Recognition of an acidic surface on arsenate reductase by a nanobody

A surface rich in carboxylates and exposed backbone poses a problem of compensation: its polar groups are well served by water, and a binder must replace whatever it displaces. The site examined here, on arsenate reductase from Aliicoccus persicus, combined helix, acidic loops and a strand bearing aliphatic side chains. No binding was measured; all structures and effects came from computational prediction.

Target sequence: MVKIYGYKKCSTCMKAKKFLSENNKDVTFIDMVEDRLDKDTISDVIAQSGEDIDSFFNTRGKKFKELELKDKLPAMSDDEKLDVLASDGMLIKRPITVSRDAVVIGFNENTYRETFKL

Starting nanobody: QVQLVESGGGLVQAGGSLRLSCAASESTISSYVMGWFRQAPGPEREFVATINTSGSTAYYRNSVKGRFTISRDNAKNTVYLQMNNMKPEDTAVYYCAAKKPGPRSGVFAWEYWGQGTQVTVSS

The predicted pose of the binder on its target:
Amino acid sequence: MVKIYGYKKCSTCMKAKKFLSENNKDVTFIDMVEDRLDKDTISDVIAQSGEDIDSFFNTRGKKFKELELKDKLPAMSDDEKLDVLASDGMLIKRPITVSRDAVVIGFNENTYRETFKL
Amino acid sequence: QVQLVESGGGLVQAGGSLRLSCAASESTISSYVMGWFRQAPGPEREFVATINTSGSTAYYRNSVKGRFTISRDNAKNTVYLQMNNMKPEDTAVYYCAAKKPGPRSGVFAWEYWGQGTQVTVSS
């Protein structure tokens, strides 16, 4: 079982879904833009990665720039950052692929083959 | 190559406490992010807690926050999981795991795994 957090209108997200499905992985696709993720779900994914919450912000996105988050993030607590990520799925990097033993940000065929043993 | 061996599992009554240990060999764990995962019958394996290389920052699955504490002693090459106020739903095989920290290109794969230790919480 592999979960993909993405957006149905994101071509990269849909390529990731198609690639994993065609390689015999059981894939659950979660549209985190239209179905907004709750704070606990985002927290669990980040925690499972063992990495910094800042790695999960879509810093090149329009919403990130509109909210001026580049200058604000350094002063925010992790809880405040989680609230911001939960406010709009467009602020979260996509796709995020989660399996029982890995979290992968973005889509790359070679990375997916290596990480998910395809 | 890191070899990980869990110990400290067993039977505990609901509300009780247990402390798991994960001893590492073949390599030091000081350069690894460490974690505890668990596998109950039926459900997929799930993360429980992770801790950065120095031990200064830990993250927890929401259902265990306030009850479980991950810690590490790099001098003893050992990681711990203190489990308090245990509930029947905590019953699982618990695994210790290790990964290299970033900067990988967004790939956070847990590379090394122990064999697991059974934890059973009776009601």

Numbering runs sequentially along each chain, without an antibody scheme, and residues are the binder's unless assigned to the target. Initially, the framework and CDR2 lay against the target's helix around Asp44 and Ala47, while CDR3 paired with its strand at Val103 and Ile105. Each step was made on the best design so far, the template, and judged against it.

The first step was Lys99Arg, in CDR3. The lysine had hydrogen-bonded to the backbone of target Ser49 and formed a salt bridge with target Glu51. The predicted effect on binding was strongly favorable, and the variant became the template. Arginine kept both interactions and also lay against Glu51, probably because its broad guanidinium offered more surface. Elsewhere, Tyr59 reached target Gly50 and Glu51, and Arg45 paired with target Asp101, although Gly102 lost a hydrogen bond to Glu51.

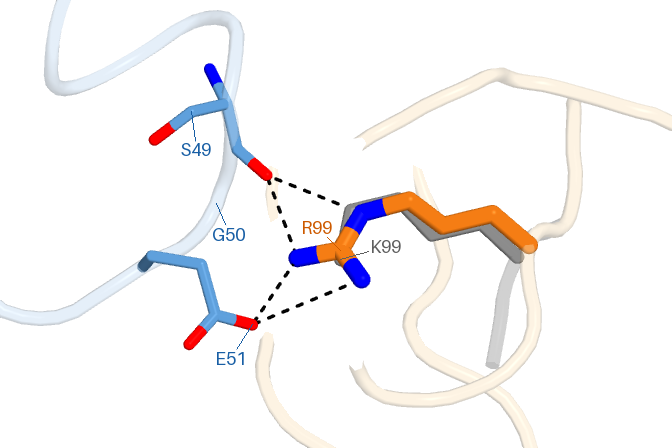
Lys99Arg beside target Ser49, Gly50 and Glu51, with the old side chain gray, the new one orange and target residues blue. Each close-up shows one of several predicted models, with close polar atoms joined by dashes; the text goes by what most predictions agree on, which may be fewer bonds.

Next came Tyr59Ile/Gly106Ile. Tyr59, in CDR2, had rested on target Ala47, Gly50 and Glu51, and Gly106, in CDR3, had shared a backbone hydrogen bond with target Ile105. Carrying both substitutions, the nanobody was predicted to be a much weaker binder. No reliable placement emerged, so neither isoleucine could be singled out.

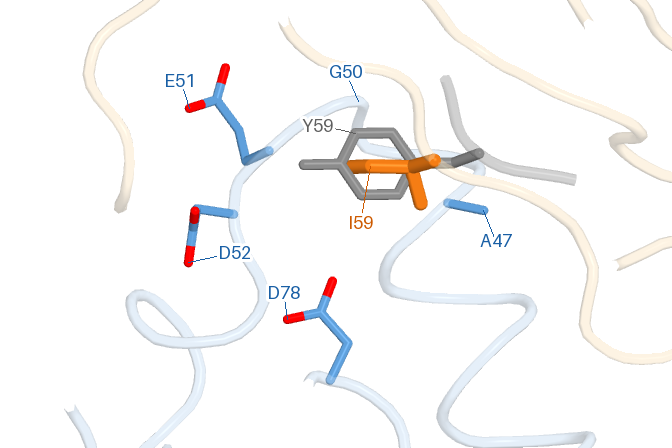
Tyr59Ile with target Ala47, Gly50 and Glu51.

Val107Asp/Trp110Tyr altered two CDR3 residues. The valine had contacted target Val104, and the tryptophan had hydrogen-bonded to the backbone of target Gln48 and Asp101. In terms of predicted binding, the pair was a large step backward. The nanobody sat differently, with Asp107 grazing target Lys117 and Tyr110 finding no lasting partner. A carboxylate in place of a nonpolar contact was one plausible cause.

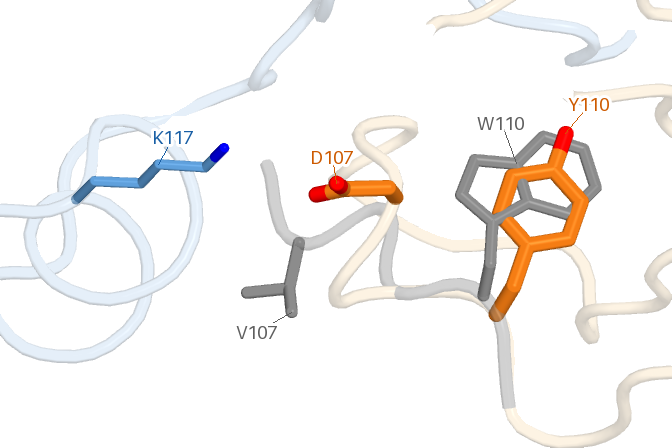
Val107Asp/Trp110Tyr near target Lys117, with the earlier binder superimposed on the new pose.

Tyr59Ser/Gly106Tyr removed the ring lying across target Ala47, Gly50 and Glu51 and added one at the backbone link to target Ile105. In the model, the variant behaved as a compromised binder. Tyr106 kept that link, leaned on Ile105 and hydrogen-bonded to target Lys93, but Ser59 reached only Ala47. The loss at position 59 may have outweighed the added contacts.

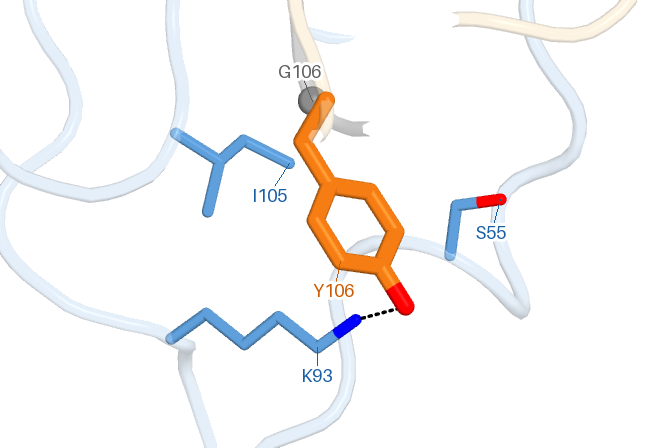
Gly106Tyr with target Ser55, Lys93 and Ile105.

Tyr59Glu/Ala109Asn replaced the same tyrosine, along with a CDR3 alanine that had brushed target Asp101, Ala102 and Thr115. The pair was predicted to weaken binding severely, and the complex could not be modelled with confidence. Repulsion between Glu59 and target Glu51 was conceivable, though the asparagine could also have contributed.

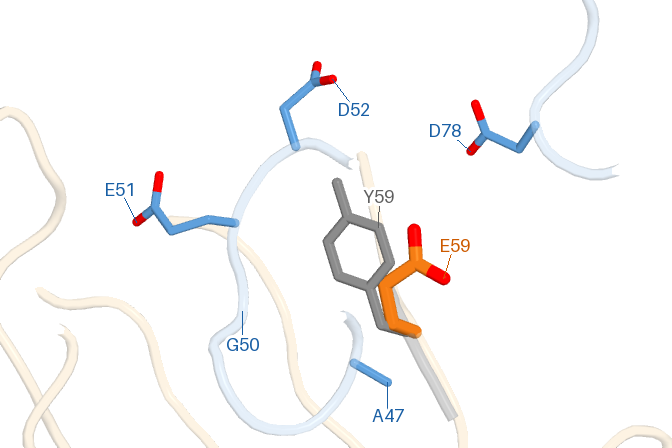
Tyr59Glu with target Ala47, Gly50, Glu51 and Asp52.

Arg99His exchanged the residue that gripped target Ser49 and Glu51. Its computed effect on binding was detrimental. Histidine made only glancing contact with either partner, presumably being too short and too seldom charged to sustain the hydrogen bond and salt bridge.

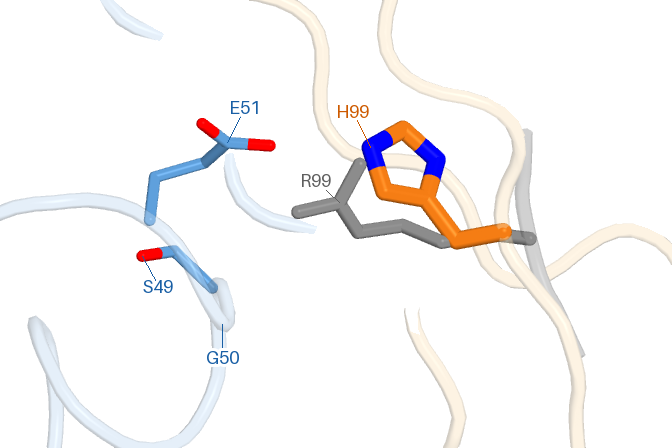
Arg99His with target Ser49, Gly50 and Glu51.

Tyr59Phe deleted just the hydroxyl from the side chain covering target Ala47, Gly50 and Glu51. With this substitution, the nanobody was expected to bind more weakly than the template. The ring kept Ala47 and Gly50 but no longer reached Glu51, and Phe47 left target Asp44, although Gly102 regained its hydrogen bond. The hydroxyl thus seemed useful in extending the ring toward the acidic loop.

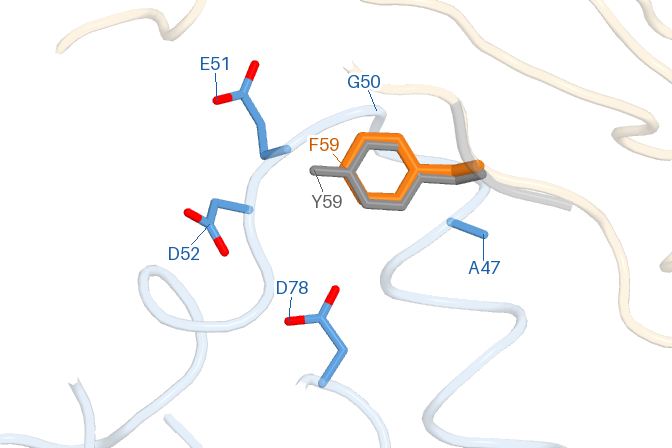
Tyr59Phe with target Ala47, Gly50 and Glu51.

Phe108Met/Ala109Asp changed the lightly engaged alanine and its CDR3 neighbor, whose ring lay among target Ser49, Glu51, Val103 and Ile105 while its backbone bonded to Val103. For modelled binding, this was a major setback. The nanobody shifted: Met108 met target Glu114, Asp109 had no stable contact, and despite some new contacts elsewhere, Phe47 left target Asp44 and Gln48. Either loss of the ring or the added negative charge could have displaced it.

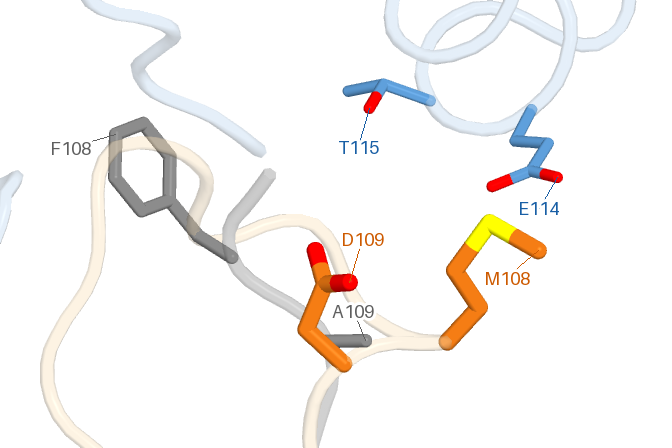
Phe108Met/Ala109Asp near target Glu114 and Thr115, with the earlier binder superimposed on the new pose.

Tyr59Asp put a short acidic side chain where the ring had spanned target Ala47, Gly50 and Glu51. The variant behaved computationally as a badly compromised binder. Aspartate touched only Ala47, and Phe47 again lost target Asp44. The penalty exceeded that of phenylalanine, probably because lost coverage was compounded by negative charge near target Glu51 and Asp52.

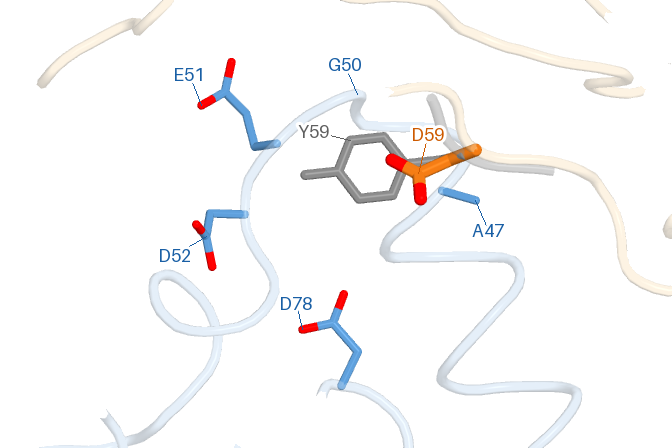
Tyr59Asp with target Ala47, Gly50, Glu51 and Asp52.

Val107Tyr/Phe108Leu enlarged the residue on target Val104 and shrank the one against target Val103 and Ile105. Together they greatly weakened predicted binding. No dependable complex resulted, suggesting that hydrophobic character alone was insufficient along this strand, although the two effects could not be separated.

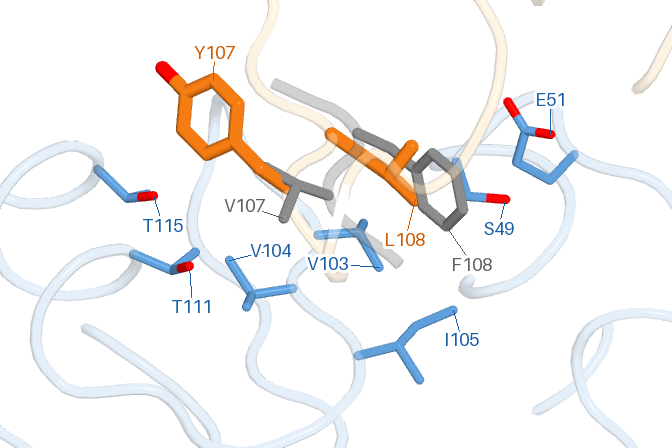
Val107Tyr/Phe108Leu with target Ser49, Glu51, Val103, Val104 and Ile105.

Phe108Asn altered only the ring nestled among target Ser49, Glu51, Val103 and Ile105. The predicted effect was strongly detrimental, and the nanobody had no well-defined position. A small polar amide presumably could not cover the same nonpolar surface, pointing to Phe108 as an anchor.

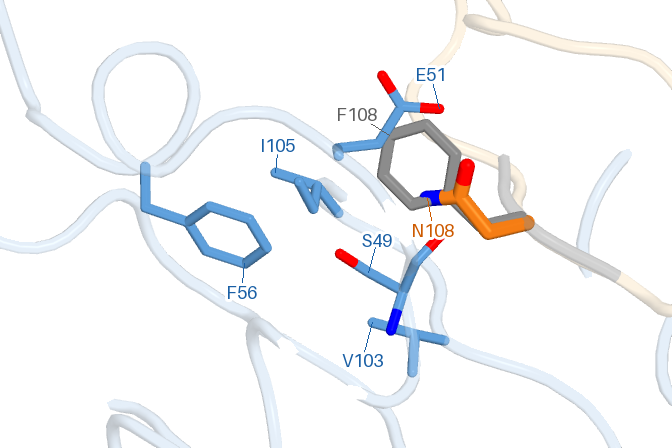
Phe108Asn with target Ser49, Glu51, Phe56, Val103 and Ile105.

Tyr59His/Arg104Thr combined a different ring over target Ala47, Gly50 and Glu51 with replacement of a CDR3 arginine that had no regular partner. Carrying these, the nanobody was predicted to be a weaker binder. Like phenylalanine, histidine retained Ala47 and Gly50 but missed Glu51, which may explain the decline. Thr104 remained unengaged, though losing a positive charge near an acidic target might also have mattered.

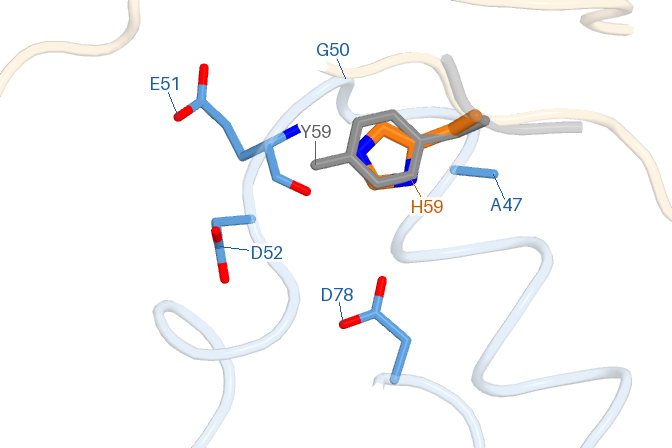
Tyr59His with target Ala47, Gly50 and Glu51.

Gly102Ser/Gly106Leu gave side chains to two CDR3 glycines, one skimming target Glu51 and the other bonded to the backbone of target Ile105. In terms of predicted binding, the pair was an improvement, and it entered the template. Ser102 remained peripheral, while Leu106 kept the backbone bond and added contact with Ile105. That nonpolar contact was the likelier source of the gain, but neither substitution was tested alone.

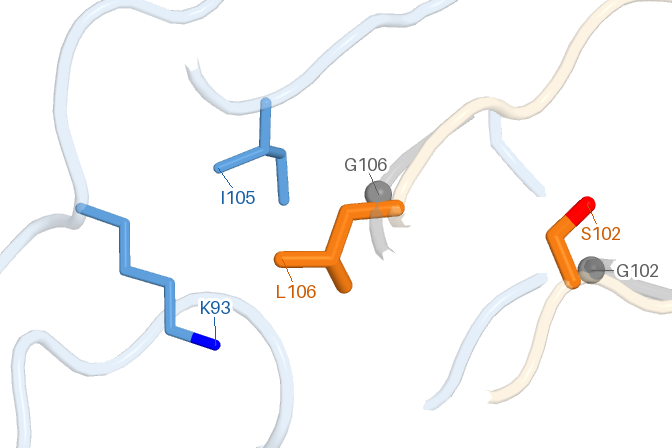
Gly102Ser/Gly106Leu with target Lys93 and Ile105.

Ser102Tyr/Phe108His replaced the serine at the fringe of target Glu51 and the ring against target Val103 and Ile105. The variant was modelled as a severely compromised binder, with no trustworthy placement. Histidine may have been too small and polar for this patch, although the bulk of Tyr102 could have interfered too.

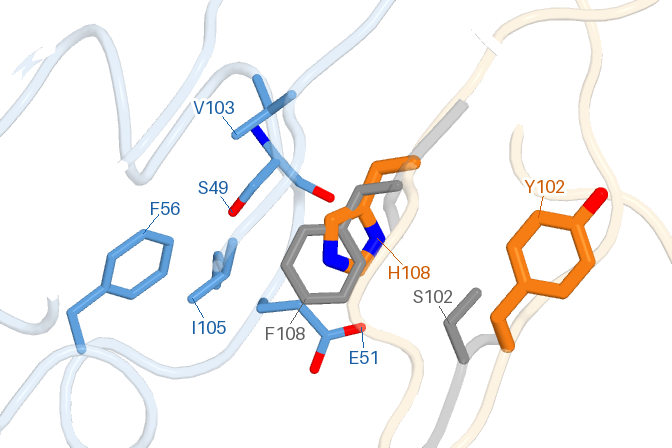
Ser102Tyr/Phe108His with target Ser49, Glu51, Val103 and Ile105.

Arg99Lys/Trp110Tyr restored the original partner of target Ser49 and Glu51 and replaced the indole that lay on target Asp101 and bonded to target Gln48. The pair sharply weakened computed binding. Both positions kept their polar interactions but lost their packing, on Glu51 and Asp101 respectively, and Phe47, Thr50 and Tyr59 each lost a contact. Hydrogen bonds and charge pairing apparently needed close fit as well. Given the first step, lysine alone might account for much of the loss.

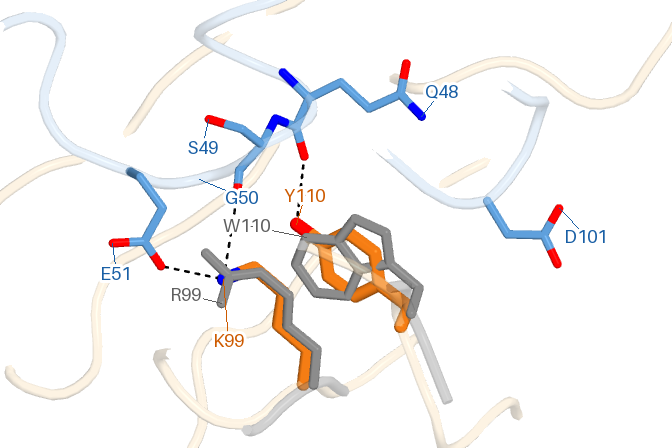
Arg99Lys/Trp110Tyr with target Gln48, Ser49, Glu51 and Asp101.

Thr57Ser/Ser105Gly trimmed a residue in CDR2 and another in CDR3, neither in consistent contact with the target. The predicted effect on binding was favorable, and both were retained. Ser57 stayed free and Gly105 just brushed target Ile105, while Asn62 settled against target Asp44 and Arg99 lost its packing on target Glu51. These contacts did not clearly explain the gain.

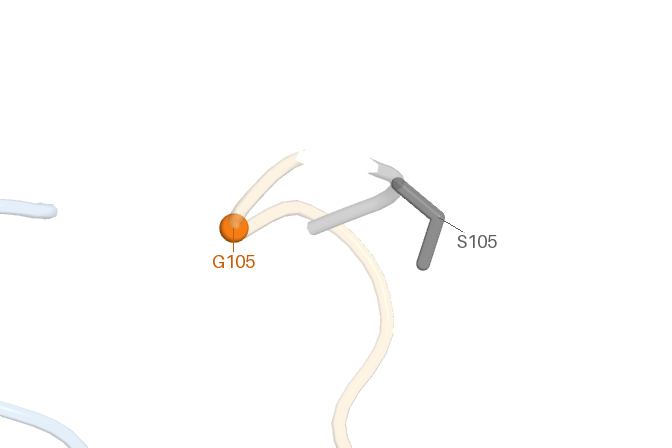
Ser105Gly, with the earlier binder superimposed on the new pose and no target residue near enough to draw.

The best design was therefore Thr57Ser/Lys99Arg/Gly102Ser/Ser105Gly/Gly106Leu. It had a confidently modelled interface and was predicted to bind far better than the starting nanobody.

Final nanobody: QVQLVESGGGLVQAGGSLRLSCAASESTISSYVMGWFRQAPGPEREFVATINTSGSSAYYRNSVKGRFTISRDNAKNTVYLQMNNMKPEDTAVYYCAARKPSPRGLVFAWEYWGQGTQVTVSS

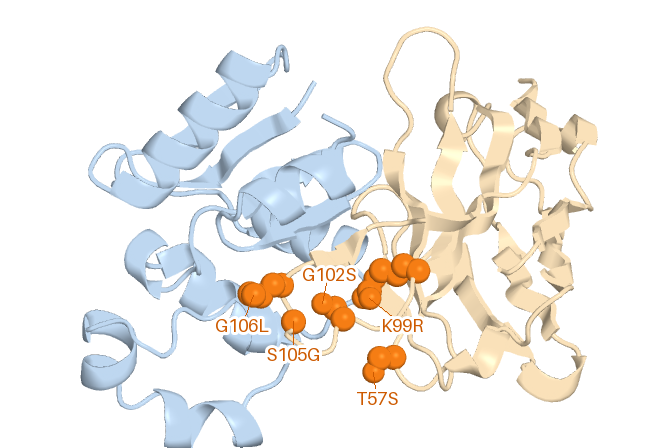
The final complex, with the target pale blue, the binder pale orange and side chains differing from the start as orange spheres.

At the target's Ser49 to Glu51 loop, the predictions favored a long, broad cation at position 99, arginine over lysine or histidine, and a full tyrosine at 59. Along the target's strand, they favored phenylalanine at 108 and, on the evidence of paired substitutions only, leucine at 106, valine at 107 and tryptophan at 110. Phe47, Thr50 and Asn62 held the target's helix, and Arg45 paired with its Asp101, but these were never varied. The changes to avoid were shortening the side chain at 59 or 99, making position 108 small and polar, and adding carboxylates to the binding face, most clearly at 59.